# Design review of a nanobody against a bacterial DUF2188 domain-containing protein

Target, a bacterial DUF2188 domain-containing protein: MRKRYFVEWNSNNQKWQLKQEKGSKAIKNFDTKAKAIIYSRNVAKNNAPSQLVIKKKNGKIEKEWTYGNDPYPPKG

Starting nanobody, numbered sequentially along the chain: QVQLVESGGGLVQAGGSLRLSCTASGYTDSIVIMAWYRQAPGKERELVAAINWSGITEYADSVKGRFTISRDNTKNTVSLQMDSLKPEDTAVYYCNADIYLRYSPDQDRFWGQGTQVTVSS

Co-folded model of the target and the binder:
């Protein structure tokens, strides 16, 4: 089963957060989206097969990466 | 618990280069992200570049292609190579280190005292 991770804005604490899809609590909080992205890419890569989804503050998907079991992973 | 010491700031003409350095000491084993921020007079402090423990980096759009963040794992040092400097890069530059507690989603953030970079036209 592919693990799914999300980087999302949490308006309650005004921080970016890394969550796993089935998790109810943030794995980590971050003051910037940039920090959330670089931390979370490493977490997702180390927990392959996985997917990392970055959301905008409005909740729409901004970008995503897929790690492991994909011969043509998305760039970037 | 973590002390950060910056160096390398100064005065430079537009188009020039500077290299900032920051060395972490104290409780450094749990540092997961190091970063450079800057603050110009009258403006909010903004992220410039960040690097994680495995070397993944991100940059502010305004510095992409001109600035390079790097680190030396053996000395707990992060550097910012700043090329093609512009007057709008003038600011106090701050080193930052983030430590994550094992059982908390929150982070402890540590800051250096800052180093002035002035780019004249």
């Amino acid at each position: 089963m592919r693990k799914r991770y999300f980087v999302e804005w949490n308006s309650n604490n005004q921080k970016w957060q890394l969550k796993q899809e089935k998790g109810s609590k943030a794995i980590k909080n971050f003051d910037t989206k940039a920090k959330a992205i670089i931390y979370s890419r490493n977490v997702a890569k180390n927990n392959a097969p996985s997917q990392l989804v970055i959301k905008k503050k409005n909740g729409k998907i901004e970008k995503e990466w897929t790690y492991g079991n994909d011969p043509y992973p998305p760039k970037g | 618990q973590v002390q950060l010491v910056e160096s390398g700031g100064g005065l430079v003409q537009a188009g020039g280069s500077l290299r900032l350095s920051c060395t972490a000491s104290g409780y450094t084993d749990s540092i997961v992200i190091m970063a450079w921020y800057r603050q110009a007079p009258g403006k909010e402090r903004e992220l410039v570049a960040a690097i994680n423990w495995s070397g993944i980096t991100e940059y502010a759009d305004s510095v992409k292609g001109r600035f390079t963040i790097s680190r030396d794992n053996t000395k707990n040092t992060v550097s910012l190579q700043m090329d093609s400097l512009k007057p709008e890069d003038t600011a106090v530059y701050y080193c930052n280190a983030d430590i994550y507690l094992r059982y908390s989603p929150d982070q402890d953030r540590f800051w250096g005292q800052g180093t002035q970079v002035t780019v004249s036209s």

All structures and binding effects here are model predictions, and experiments might show something different.

## CDR1, CDR2 and Tyr100 along the target helix

The first candidate carried Glu58Ile in CDR2, and predicted binding was sharply reduced. Glu58 had rested against Ala34 and Ile38 of the target helix, whereas the mutant could not be placed reliably. Although those neighbours are nonpolar, the position may need glutamate's reach or charged tip. The starting design remained the template, the best design so far and the basis for the next mutation.

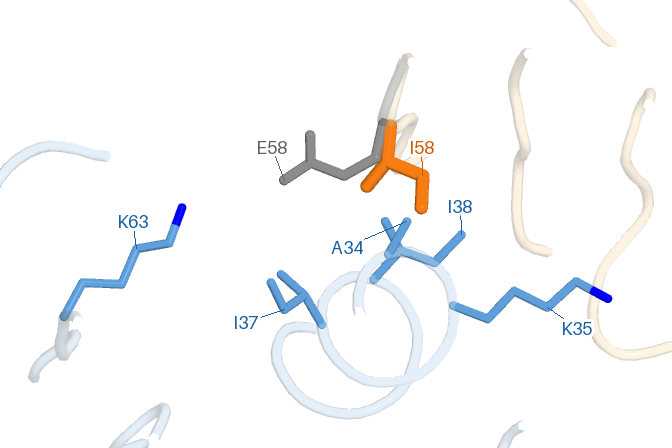
Glu58Ile is overlaid on the template's pose, with the old side chain gray, the new one orange and target Ala34, Lys35, Ile37, Ile38 and Lys63 blue. Dashes in these pictures mark polar contacts in a single prediction; the text goes by what most predictions agree on, which may be fewer bonds.

Ala35Phe, in CDR1, was predicted to be strongly deleterious. The alanine had only grazed target Lys35, and no dependable complex emerged with phenylalanine. There was probably too little room for an aromatic ring.

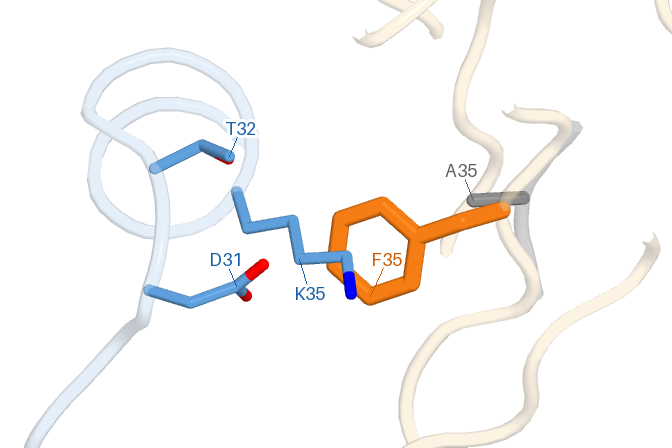
Ala35Phe is superimposed on the template's pose beside target Asp31, Thr32 and Lys35.

With Tyr100Ile in CDR3, predicted binding was essentially unchanged. Tyrosine had lain against target Lys28, Phe30 and Tyr39 and hydrogen-bonded to the backbone of target Asn29. Isoleucine kept only the Lys28 contact, and binder Glu58 also lost touch with target Ile38. The ring apparently contributed less than its contacts suggested, but with nothing gained, the template kept Tyr100.

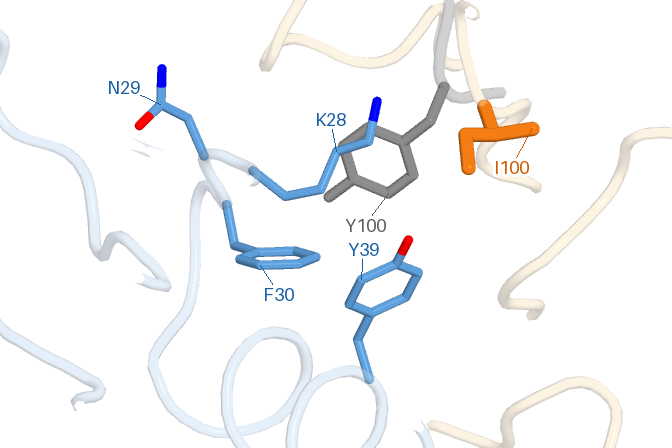
Tyr100Ile is shown with target Lys28, Asn29, Phe30 and Tyr39.

Ile51Trp in CDR2 gave a much lower predicted affinity. Ile51 had made only glancing contact with target Ile38, and the tryptophan candidate had no well-defined binding mode. This position usually faces a nanobody's own core, so the indole may have distorted the loop.

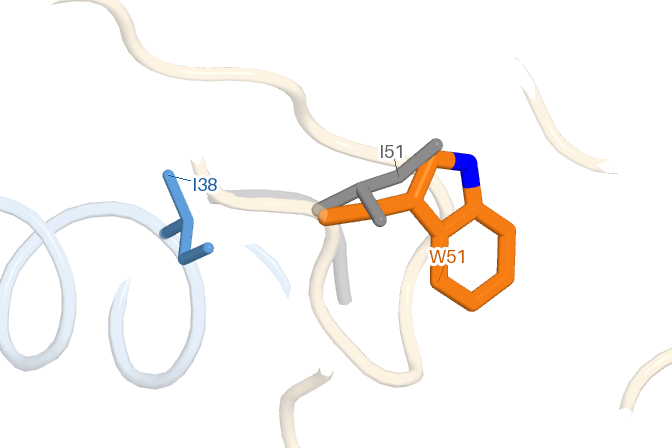
Ile51Trp is laid onto the template's pose near target Ile38.

Ser54Ile, in the same loop, made the modelled interface deteriorate severely. The serine had hydrogen-bonded to target Asn42, while the mutant's position on the target was uncertain. Either the lost hydroxyl or the added bulk could have been responsible.

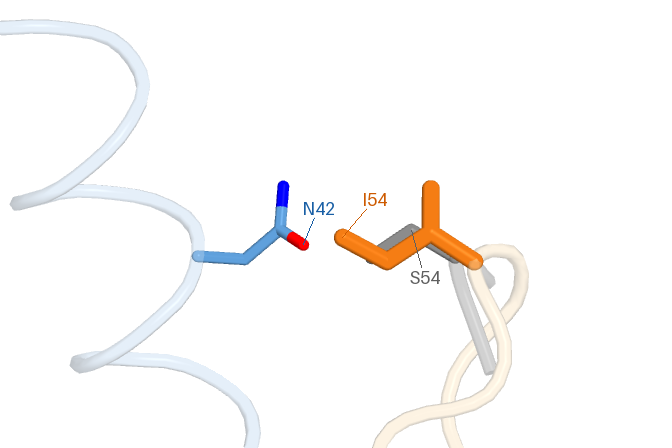
Ser54Ile is overlaid on the template's pose next to target Asn42.

## The flanks at target Asp31 and Arg41

Arg109Gln in CDR3 was predicted to be beneficial. Arginine had leaned on target Asp31 and formed a salt bridge with it, whereas glutamine hydrogen-bonded to target Lys35. A neutral amide may suit the surroundings of that lysine better than another positive charge, even at the cost of an ion pair. This candidate became the template.

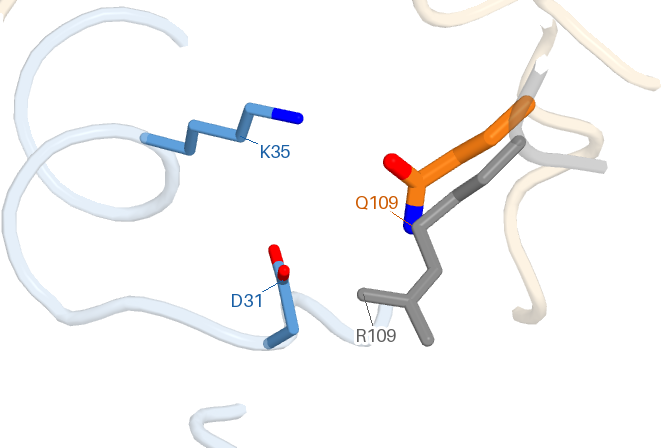
Arg109Gln is shown with target Asp31 and Lys35.

With Ile56Leu in CDR2, predicted affinity was higher. Both isomers sat against target Ile38 and Arg41, so the contacts alone did not explain the gain. Leucine branches farther from the backbone and may have fitted the helix surface more comfortably. The mutation joined Arg109Gln in the template.

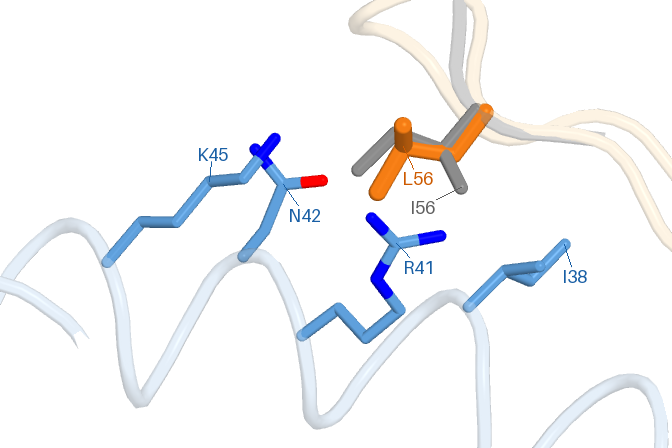
Ile56Leu appears alongside target Ile38, Arg41, Asn42 and Lys45.

## The patch around target Ile38 and the neighbouring strand

Asn52Val in CDR2 greatly reduced predicted binding. In the template, the asparagine had touched target Ile38 and hydrogen-bonded both to its backbone and to target Asn42. The mutant docked differently, with valine against target Ala34. Valine's side chain cannot form hydrogen bonds, which suggests that the amide had helped set the binder's orientation.

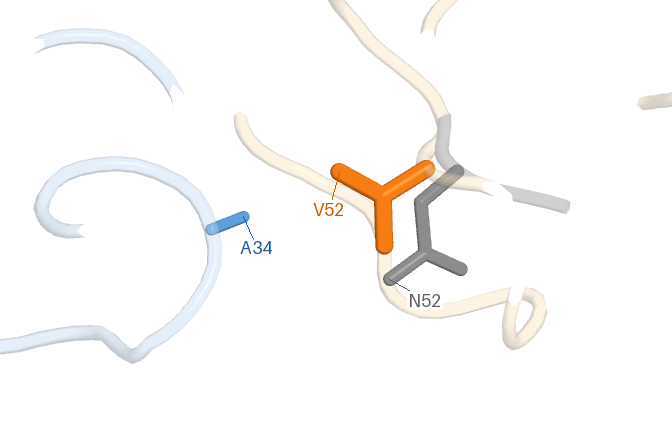
Asn52Val is shown near target Ala34, with the previous binder laid onto the new pose.

The modelled interface deteriorated markedly with Ile33Pro in CDR1. Isoleucine had nestled against target Lys35 and Ile38, and the proline candidate yielded no trustworthy arrangement. Proline offers less nonpolar reach and restricts the backbone, and either could have mattered.

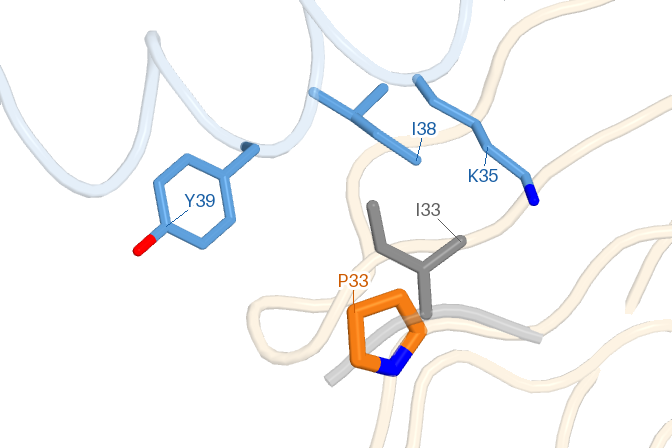
Ile33Pro is superimposed on the template's pose with target Lys35, Ile38 and Tyr39.

Glu58Leu in CDR2 was predicted to be highly deleterious. Leucine met target Ala34, Ile37 and Ile38, just as glutamate did in this template, although the binder's framework residue Leu47 lost contact with target Lys35. So small a change in contacts did not readily explain the result, and the missing carboxylate may have counted for more.

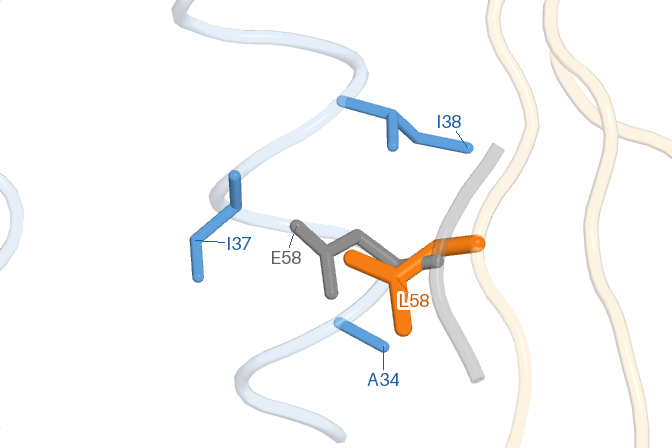
Glu58Leu is shown against target Ala34, Ile37 and Ile38.

For Pro105Asp in CDR3, predicted affinity was far lower. Proline had rested on target Ala26 and Lys28, with a main-chain hydrogen bond to the backbone of Asn29 in the target strand. Aspartate still hydrogen-bonded to Asn29, but the packing and the backbone pairing were gone. The rigid ring probably held the loop in register with the strand.

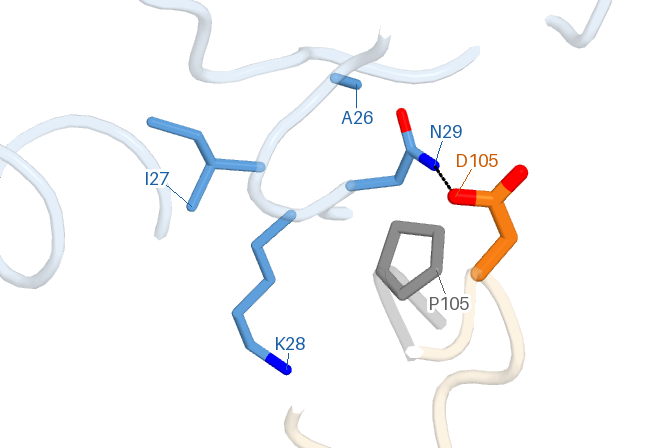
Pro105Asp appears with target Ala26, Ile27, Lys28 and Asn29.

Glu58Val, back in CDR2, strongly reduced predicted binding. Glutamate's contacts with target Ala34, Ile37 and Ile38 gave way to a complex too uncertain to interpret. Isoleucine, leucine and valine had now all fared poorly, pointing to a need for glutamate's polarity or length more than to a problem with one branching pattern.

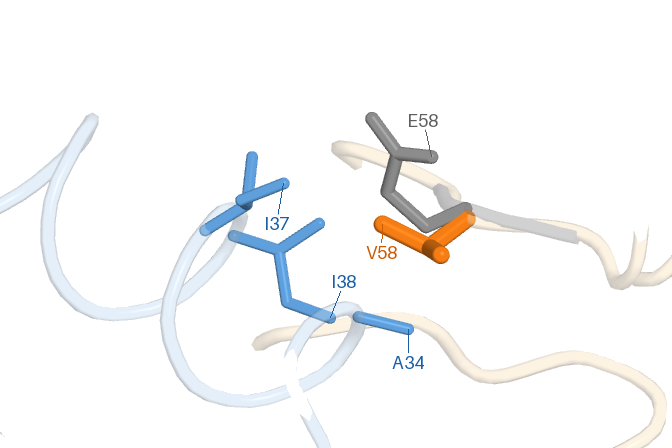
Glu58Val is overlaid on the template's pose by target Ala34, Ile37 and Ile38.

Leu56Gly, also in CDR2, caused a large deterioration of the modelled interface. Without the side chain that had covered target Ile38 and Arg41, the binder found no reliable placement. Glycine likely gave up useful nonpolar contact and may also have loosened the loop. The template still carried only Ile56Leu/Arg109Gln.

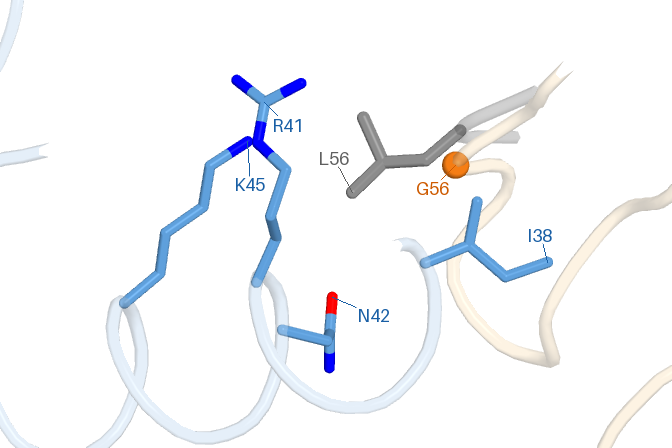
Leu56Gly is shown with target Ile38, Arg41, Asn42 and Lys45.

## CDR3 near target Asp31, and the base of CDR2

Gln107Asp in CDR3 lowered predicted affinity. In the template, glutamine had touched target Phe30 and hydrogen-bonded to target Asp31. Aspartate instead formed a salt bridge with target Lys28, which lost its contact with binder Tyr100 and its hydrogen bonds to the backbones of binder Leu101 and Ser104. The new ion pair apparently did not repay the rearrangement, and an acid may be unwelcome so near target Asp31.

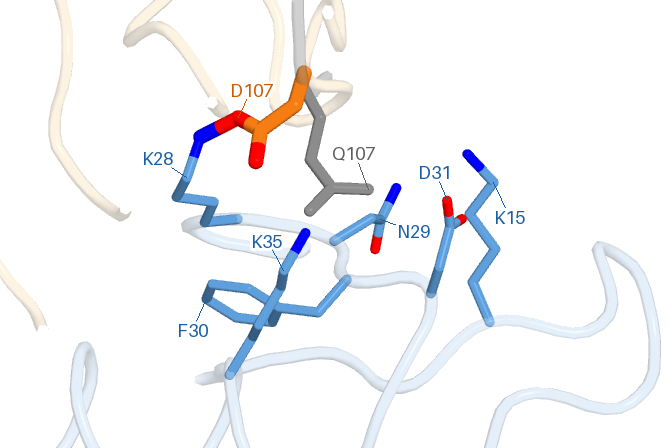
Gln107Asp is shown among target Lys15, Lys28, Asn29, Phe30, Asp31 and Lys35.

Gln107Pro, at the same position, improved predicted binding. Proline gave up glutamine's contacts and merely brushed target Asn29. The backbone hydrogen bonds from binder Leu101 and Ser104 to target Lys28 disappeared here too, as did the contact of binder Pro105 with target Ala26. These losses did not explain a gain, but proline may have stiffened CDR3 in a favorable shape. The mutation was carried into the template.

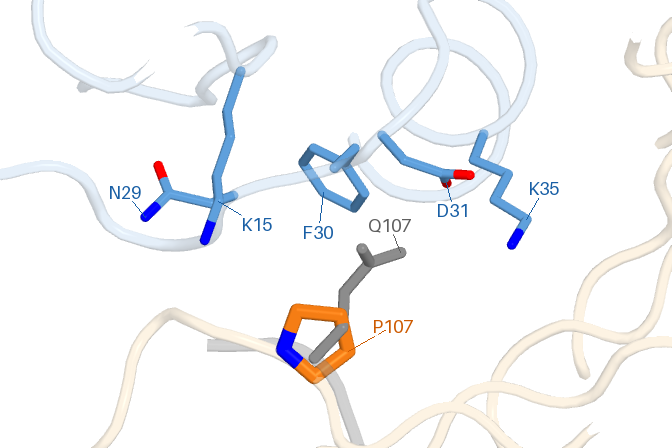
Gln107Pro appears with target Lys15, Asn29, Phe30, Asp31 and Lys35.

Pro107Glu was predicted to be severely deleterious. Where proline had only skimmed target Asn29, glutamate pressed against target Phe30 and Asp31 and hydrogen-bonded to the latter's backbone, bringing like charges together. Binder Tyr100 lost its contact with target Lys28 and its bond to the backbone of target Asn29. Meanwhile, binder Gln109 regained a bond to target Lys35, and binder Asp98 no longer sat close to target Asp31. The new repulsion and the lost rigidity probably outweighed those benefits.

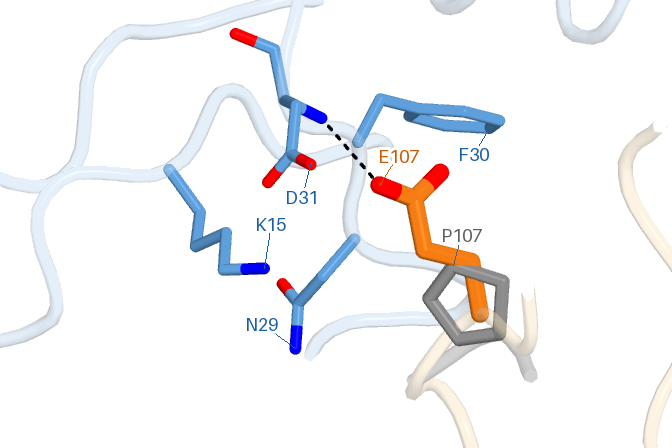
Pro107Glu is shown with target Lys15, Asn29, Phe30 and Asp31.

With Ala50Met at the base of CDR2, predicted affinity was much lower. Alanine had lightly touched target Lys35 and Ile38, and no convincing complex was obtained with methionine. As at binder position 35, the light contact probably marked a tight space.

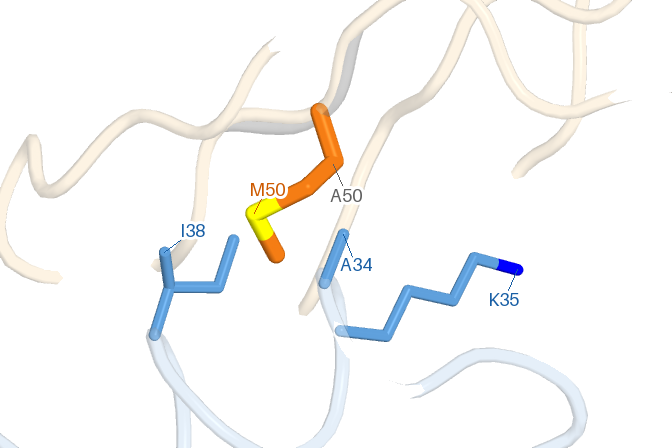
Ala50Met is laid onto the template's pose beside target Ala34, Lys35 and Ile38.

## The whole interface

The best design was Ile56Leu/Gln107Pro/Arg109Gln. Its predicted binding was greatly improved over the start, and its interface was modelled with confidence.

Final sequence: QVQLVESGGGLVQAGGSLRLSCTASGYTDSIVIMAWYRQAPGKERELVAAINWSGLTEYADSVKGRFTISRDNTKNTVSLQMDSLKPEDTAVYYCNADIYLRYSPDPDQFWGQGTQVTVSS

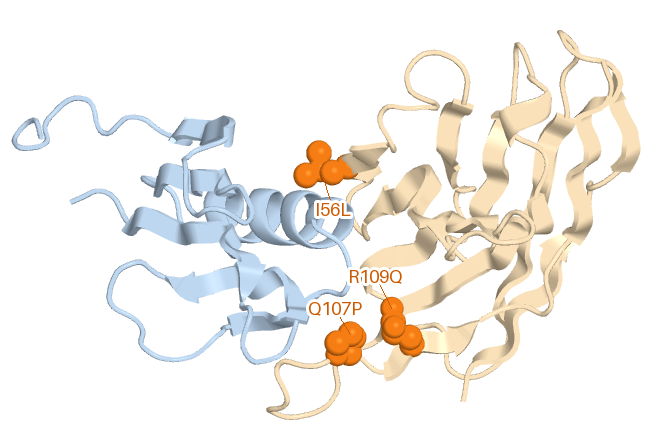
The final complex is shown with the target pale blue, the binder pale orange and the side chains of Ile56Leu/Gln107Pro/Arg109Gln as orange spheres.

The predictions favor a binder that covers the target helix with nonpolar side chains and well-placed polar ones. Binder Ile33 and Leu56 lay against target Ile38, with leucine preferred to isoleucine or glycine at position 56. Binder Asn52 and Ser54 supplied small hydrogen-bonding groups for target Asn42, and Glu58 outperformed every aliphatic replacement tried. Binder Tyr37, Asn96 and Asp98 engaged target Lys35, while binder Val32 and Trp53 covered target Tyr39, although no mutation tested their importance.

In CDR3, the predictions favor proline at 105, paired with the target strand, another proline at 107, and neutral glutamine over arginine at 109. The bond from Gln109 to target Lys35 was absent from the final model, so that preference may not depend on it. Binder position 100 tolerated isoleucine.

The binder changes to avoid, on these predictions, are added bulk at Ala35, Ala50 and Ile51, aliphatic replacements for Asn52, Ser54 and Glu58, proline at 33, glycine at 56, and acidic side chains at 105 or 107.